Designing a minibinder for Xaa-Pro aminopeptidase

The target is a bacterial Xaa-Pro aminopeptidase: MLMDVGAEYGNYASDMTRCIPVSGRFTGRQRAVYNAVLSVMQDAMKLLRPGVSLHDYHKEVGDLMTAQLLDLKLIDRHDVEKQNPAWPAYKKYFMHGTSHFIGLDVHDVGHWHEPIAPGHVFTVEPGMYIREENLGIRLENDIVITEDGFHDLMAHIPLEADAIESAMNV

The starting binder is: RLFDDGEYERVTDDDDDGRHQRVRLSEFDGDDDDLRGLSITLRMTDGDFDEAFELALAIVREGFTDDDAIVEITIRVN

Backbone model:
Amino acid sequence: MLMDVGAEYGNYASDMTRCIPVSGRFTGRQRAVYNAVLSVMQDAMKLLRPGVSLHDYHKEVGDLMTAQLLDLKLIDRHDVEKQNPAWPAYKKYFMHGTSHFIGLDVHDVGHWHEPIAPGHVFTVEPGMYIREENLGIRLENDIVITEDGFHDLMAHIPLEADAIESAMNV
Amino acid sequence: RLFDDGEYERVTDDDDDGRHQRVRLSEFDGDDDDLRGLSITLRMTDGDFDEAFELALAIVREGFTDDDAIVEITIRVN
Repeated sequence: MLMDVGAEYGNYASDMTRCIPVSGRFTGRQRAVYNAVLSVMQDAMKLLRPGVSLHDYHKEVGDLMTAQLLDLKLIDRHDVEKQNPAWPAYKKYFMHGTSHFIGLDVHDVGHWHEPIAPGHVFTVEPGMYIREENLGIRLENDIVITEDGFHDLMAHIPLEADAIESAMNV
Repeated sequence: RLFDDGEYERVTDDDDDGRHQRVRLSEFDGDDDDLRGLSITLRMTDGDFDEAFELALAIVREGFTDDDAIVEITIRVN
């Protein structure tokens, strides 16, 4: 029984993360890294669907991050080919989970063992942390899983790099 | 400017005004002592992310002097 989704939702801690350039403008490199993280975030939101296991989801996001790191030349094909499957090459730059459950939507058993289902609330929070460039980007929205996809709870808040710059330079 | 000197300014608790936290400098996690990410956490009691985002922009405009820096802003609503 879904007992007042609004009240359960209101009891959860909700998080949003943005990365803001102090000057009001990203450098070319900062923008490239920012857009790579944003791309992973946007694609990851599409992968969180009813019936998908979190294990498989996180593995697919790892592949998305690998592609972005290859494009940025932060890893190369040799790094990927020689990687330890238990510690993929992308973990050098992205070492935490992309999503965790923040909703308390339980059914019957008092804990949640089921795959992703409508009404679940998850963070989507990929990051890329590049020590050698002293540059880290992490972006985070929360989404509600629906029957057919998701509802982005923070869709109206500036997220695209140009929108962030515009917001800083009004 | 007060964010440059590493000092924390404590936000009083409370109620209506408990929506905002003092800004503190934080590091990226783990054993990453040499990596410096600038991070702010804003805590809110009533969930207006629009207002919190505008406050975050204002903090970045006025609180930091390193023009090449990126500030990570996390906004939490309880």

All structures and binding effects here are computed, not measured.

The starting binder is the first template. Its Ile70 contacts target Cys19, Phe26, Gln30 and Ile137, while its Asn78 grazes target Tyr12 and Ala13. Does changing isoleucine 70 to phenylalanine and asparagine 78 to serine strengthen, weaken or preserve binding? It weakens it greatly, by this estimate. No reliable bound arrangement emerges, perhaps because the rigid ring fits poorly in isoleucine's pocket.

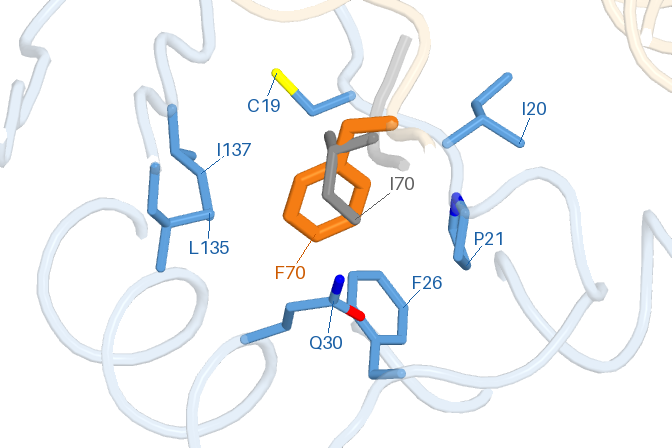
Isoleucine 70 (gray) to phenylalanine (orange), with target Cys19, Phe26, Gln30 and Ile137 (blue). Throughout, dashed lines are the polar contacts of just the one model drawn; the discussion ignores those that don't recur across predictions.

Binder Asp67 touches target Ser23, and binder Ile75 lies against target Met16. What is the verdict on aspartate 67 to valine with isoleucine 75 to tyrosine? Strongly detrimental, as predicted. Both new residues make backbone hydrogen bonds with those same partners, but the binder shifts, possibly to accommodate the bulky tyrosine.

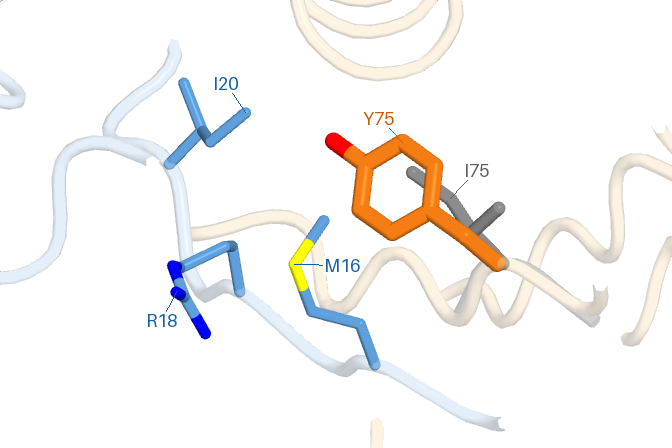
Isoleucine 75 to tyrosine, with target Met16, Arg18 and Ile20.

Binder Phe49 rests on target Ser14, Met16, Met154 and Ile157, and binder Val71 pairs backbones with target Ile20. Should I prioritize phenylalanine 49 to tryptophan with valine 71 to tryptophan? No particular reason; predicted binding is about unchanged. The rings additionally reach target Asp15 and Val22, respectively, but binder Asp50 loses target His156 and Ile157, which may cancel the gain.

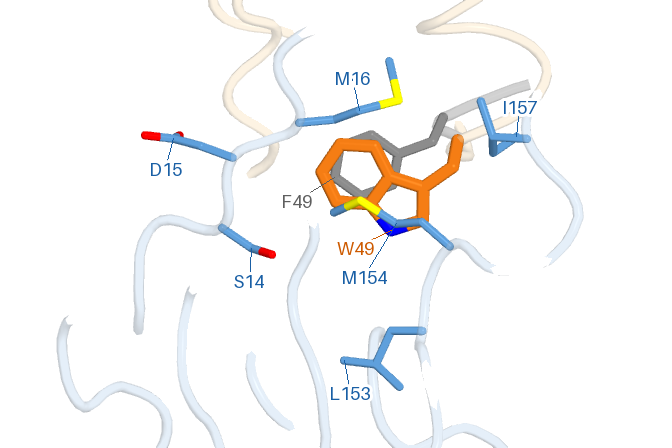
Phenylalanine 49 to tryptophan, with target Asp15, Met16, Met154 and Ile157.

Binder Phe53 contacts target Met16, Arg18, Ile157, Pro158 and Ile164, while binder Glu72 forms a salt bridge with target Arg138. Could you tell me whether phenylalanine 53 to tryptophan with glutamate 72 to tryptophan improves affinity? No, predicted affinity drops. Trp72 trades the bridge for broader packing, and Trp53 moves from target Met16 to Ile20. Binder Leu57 and Val60 lose that isoleucine as the binder shifts, suggesting crowding under its helix.

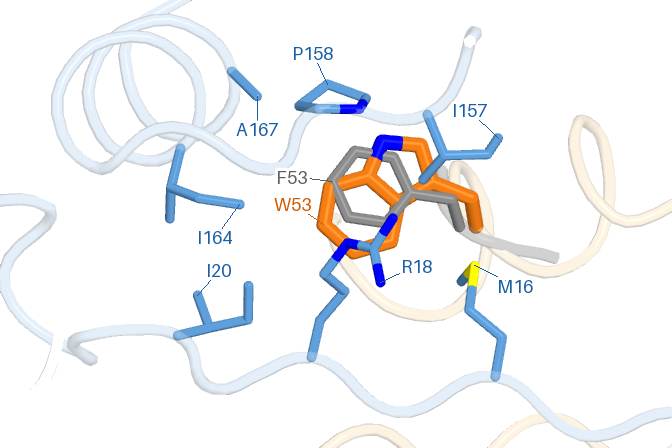
Phenylalanine 53 to tryptophan, with target Met16, Arg18, Ile20 and Pro158.

Binder Leu35 has no steady partner, and binder Val71 pairs with target Ile20. Would I regret ordering leucine 35 to isoleucine with valine 71 to aspartate? Probably; modelled binding gets far worse. The binder cannot be placed with confidence. Aspartate is a poor strand former and may disrupt the backbone pairing.

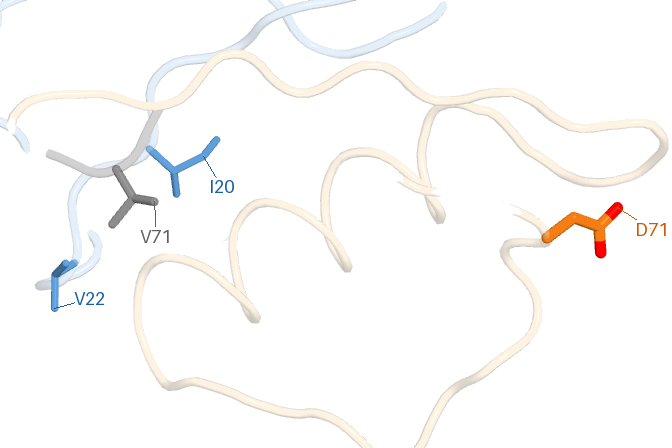
Valine 71 to aspartate, overlaid on the template's pose, with target Ile20 and Val22.

Binder Arg61 hydrogen-bonds to the backbone of target Ala167 and Met168, and binder Glu72 bridges to target Arg138. What is your best estimate for arginine 61 to glutamate with glutamate 72 to lysine? Binding is expected to weaken. Glu61 only brushes the methionine, and Lys72 puts a positive charge beside the target's arginine. Lost hydrogen bonds and repulsion could both contribute.

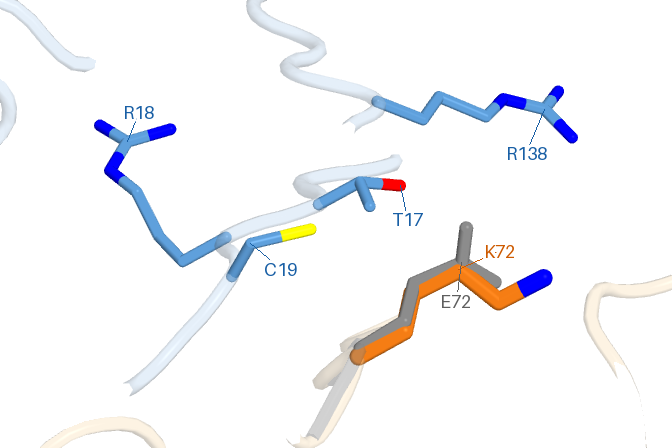
Glutamate 72 to lysine, with target Thr17, Cys19 and Arg138.

Binder Ile73 pairs backbones with target Arg18, while binder Leu35 lacks a stable contact. What is the verdict on leucine 35 to serine with isoleucine 73 to phenylalanine? Neutral, in the prediction. Ser35 stays unengaged, while Phe73 keeps the pairing and reaches target Ile20 as the binder shifts. The backbone may matter most at position 73.

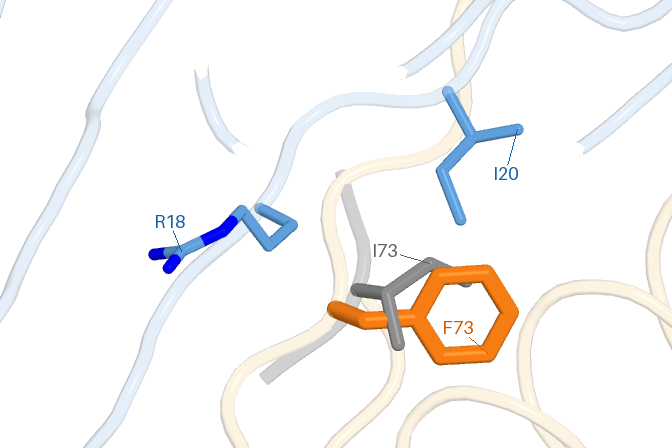
Isoleucine 73 to phenylalanine, with target Arg18 and Ile20.

Binder Ile70 occupies the pocket by target Phe26, and binder Val77 pairs with target Ser14. Should I prioritize isoleucine 70 to lysine with valine 77 to serine? No; computed binding falls. Ser77 keeps its pairing. Lys70 hydrogen-bonds to the backbone of target Gly136 but leaves target Phe26 and Gln30, suggesting that charge suits this largely nonpolar pocket poorly.

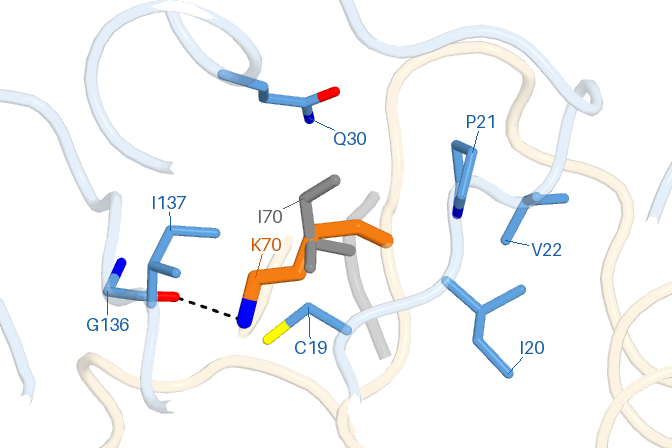
Isoleucine 70 to lysine, with target Cys19, Gln30, Gly136 and Ile137.

Binder Arg36 skims target Asn134, and binder Phe53 spans the patch around target Arg18 and Pro158. Could you say whether arginine 36 to methionine with phenylalanine 53 to leucine improves affinity? No, predicted affinity is steady. Leu53 retains only those two partners, while Met36 settles against target Tyr129 and Gly136, possibly compensating.

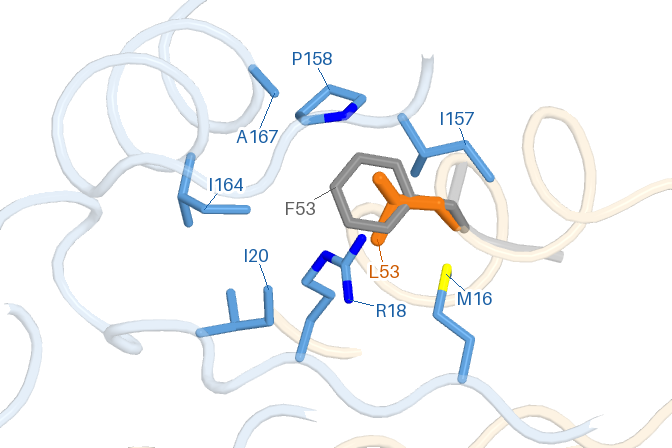
Phenylalanine 53 to leucine, with target Arg18, Ile157, Pro158 and Ile164.

Binder Leu35 has no regular partner, and binder Val77 pairs with target Ser14. Would I regret ordering leucine 35 to isoleucine with valine 77 to alanine? Not really; expected binding is about the same. Ile35 hydrogen-bonds through its backbone to target Asn134, and Ala77 keeps the pairing, which apparently needs no large side chain.

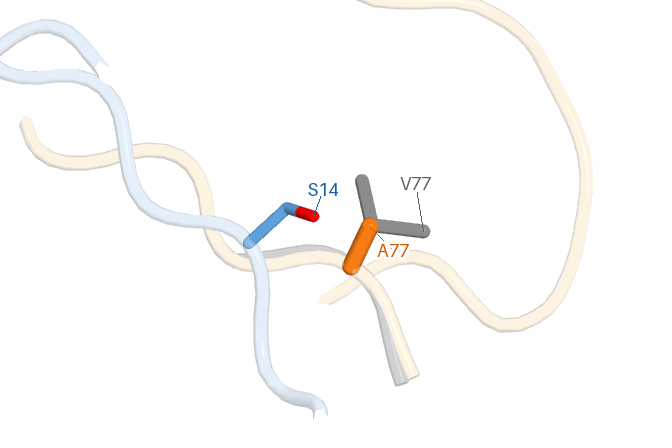
Valine 77 to alanine, with target Ser14.

Binder Ile75 pairs with and leans on target Met16, and binder Val77 pairs with target Ser14. Does isoleucine 75 to threonine with valine 77 to phenylalanine strengthen, weaken or preserve binding? It strengthens it, by this estimate, and this variant becomes the template. Both pairings persist. Thr75 gives up packing, Phe77 lies against the serine, and binder Phe49 gains target Leu153. Threonine's strand-friendly branching and the added packing may work together.

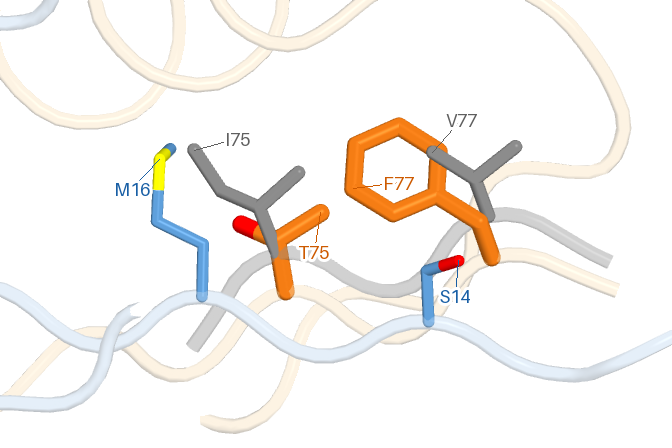
Valine 77 to phenylalanine and isoleucine 75 to threonine, with target Ser14 and Met16.

Binder Asp50 touches target Ile157, and binder Arg61 bonds to the backbone of target Ala167 and Met168. What is the verdict on aspartate 50 to asparagine with arginine 61 to asparagine? Detrimental, as modelled. Asn50 keeps its contact. Asn61 still touches the methionine but loses the hydrogen bonds, probably because it is too short.

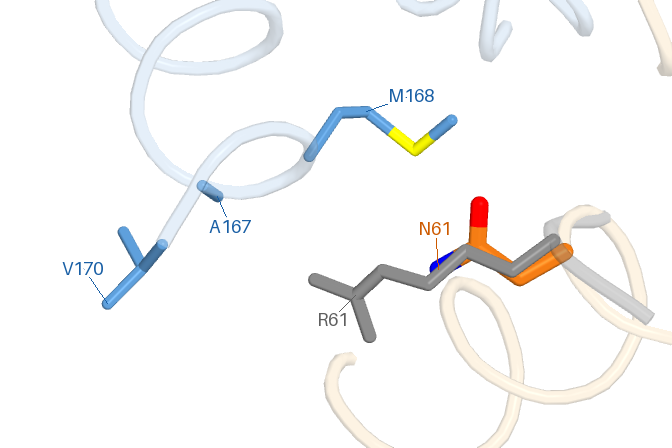
Arginine 61 to asparagine, with target Ala167, Met168 and Val170.

Binder Arg36 now touches and hydrogen-bonds to target Asn134, while binder Asp67 meets target Ser23. Should I prioritize arginine 36 to glutamine with aspartate 67 to asparagine? No particular reason; predicted binding holds level. Gln36 only grazes its partner and Asn67 keeps its own, so neither charge seems essential.

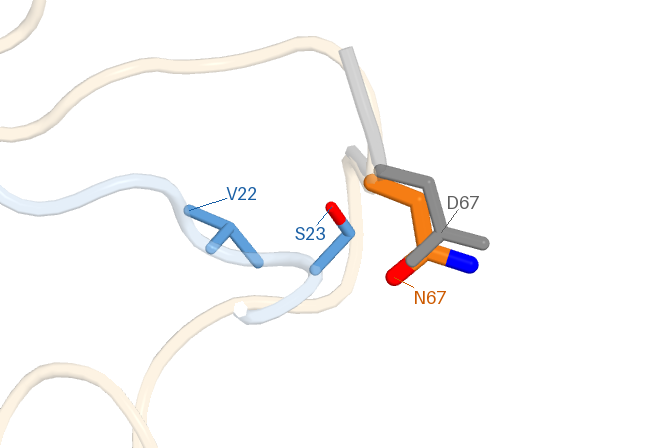
Aspartate 67 to asparagine, with target Val22 and Ser23.

Binder Glu72 contacts target Thr17, Cys19 and its salt-bridge partner Arg138, and binder Ile73 pairs with target Arg18. Could you tell me whether glutamate 72 to isoleucine with isoleucine 73 to valine improves affinity? Yes, predicted affinity improves, making this variant the template. Val73 keeps the pairing, and Ile72 nestles against target Cys19, Gly136 and Arg138. Compact, strand-favoring side chains may more than repay the lost bridge.

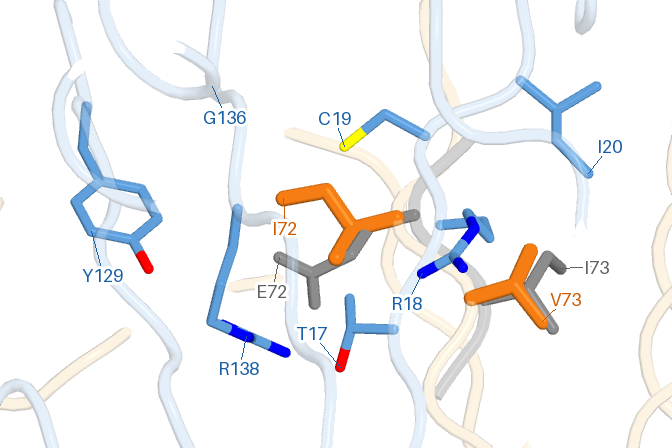
Glutamate 72 to isoleucine and isoleucine 73 to valine, with target Arg18, Cys19, Gly136 and Arg138.

Binder Leu35 now contacts target Tyr129, Asn134 and Leu135, and binder Phe53 covers target Arg18, Ile157, Pro158, Ile164 and Ala167. Would I regret ordering leucine 35 to isoleucine with phenylalanine 53 to leucine? Probably; computed binding gets much worse. Ile35 moves to target Arg131, and Leu53 to target Ile20, Ala167 and Met168. Each substitution appears in an earlier neutral variant, so the cost may lie in their combination or in this template.

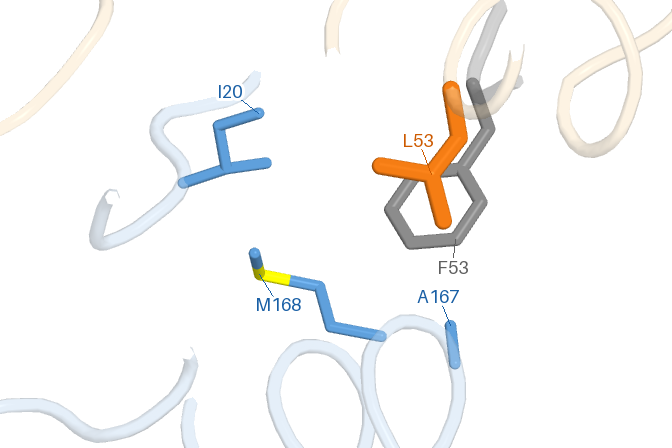
Phenylalanine 53 to leucine, with the template overlaid on the new pose beside target Ile20, Ala167 and Met168.

Binder Asp34 rests on target Arg131, and binder Phe77 on target Ser14. What is your best estimate for aspartate 34 to glycine with phenylalanine 77 to isoleucine? Binding is predicted to be preserved. Gly34 scarcely reaches its partner and Ile77 keeps only backbone pairing, but binder Asp50 regains a hydrogen bond to target His156, perhaps offsetting the losses.

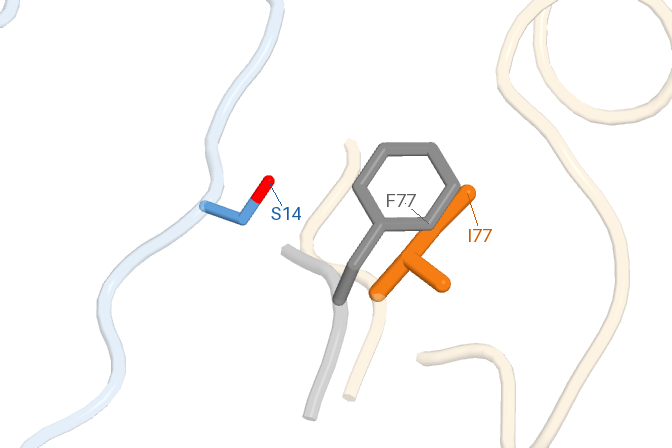
Phenylalanine 77 to isoleucine, with target Ser14.

Binder Leu35 meets target Tyr129, Asn134 and Leu135, and binder Phe77 meets target Ser14. What is the verdict on leucine 35 to valine with phenylalanine 77 to isoleucine? Neutral, as computed. Val35 retains only the tyrosine, and Ile77 keeps its backbone pairing, again suggesting that the ring is dispensable.

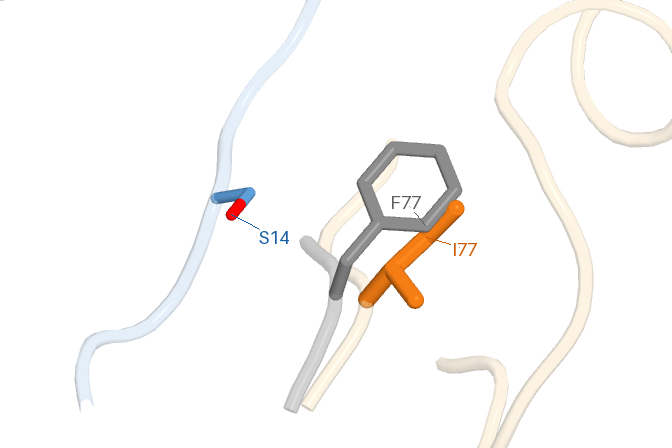
Phenylalanine 77 to isoleucine, beside target Ser14.

The best design overall carries Ile72, Val73, Thr75 and Phe77, and is predicted to bind better than the start: RLFDDGEYERVTDDDDDGRHQRVRLSEFDGDDDDLRGLSITLRMTDGDFDEAFELALAIVREGFTDDDAIVIVTTRFN

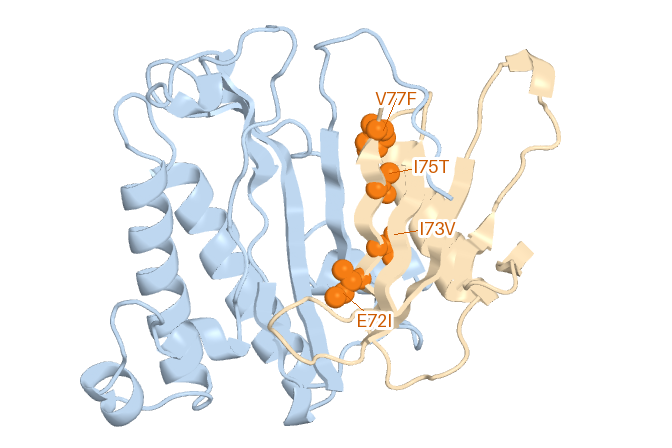
The final complex, with the target pale blue, the binder pale orange and substituted side chains as orange spheres.

The predictions favor a binder whose residues 69 to 77 pair backbones with the target from Val22 to Ser14. That stretch does best with isoleucine in the pocket at 70 and branched, strand-forming residues from 71 to 75, while 73 and 77 accept different sizes. On the binder's helix, Phe49, Phe53, Leu57 and Val60 supply nonpolar packing, and the long Arg61 reaches the target's backbone. Binder Leu35 adds a loop contact where valine also serves.

Because substitutions come in pairs, individual blame is uncertain. Still, the predictions disfavor variants with phenylalanine or lysine at binder position 70, aspartate at 71, lysine at 72, tyrosine at 75, glutamate or asparagine at 61, or tryptophan at both 53 and 72, and they make leucine at 53 a risk.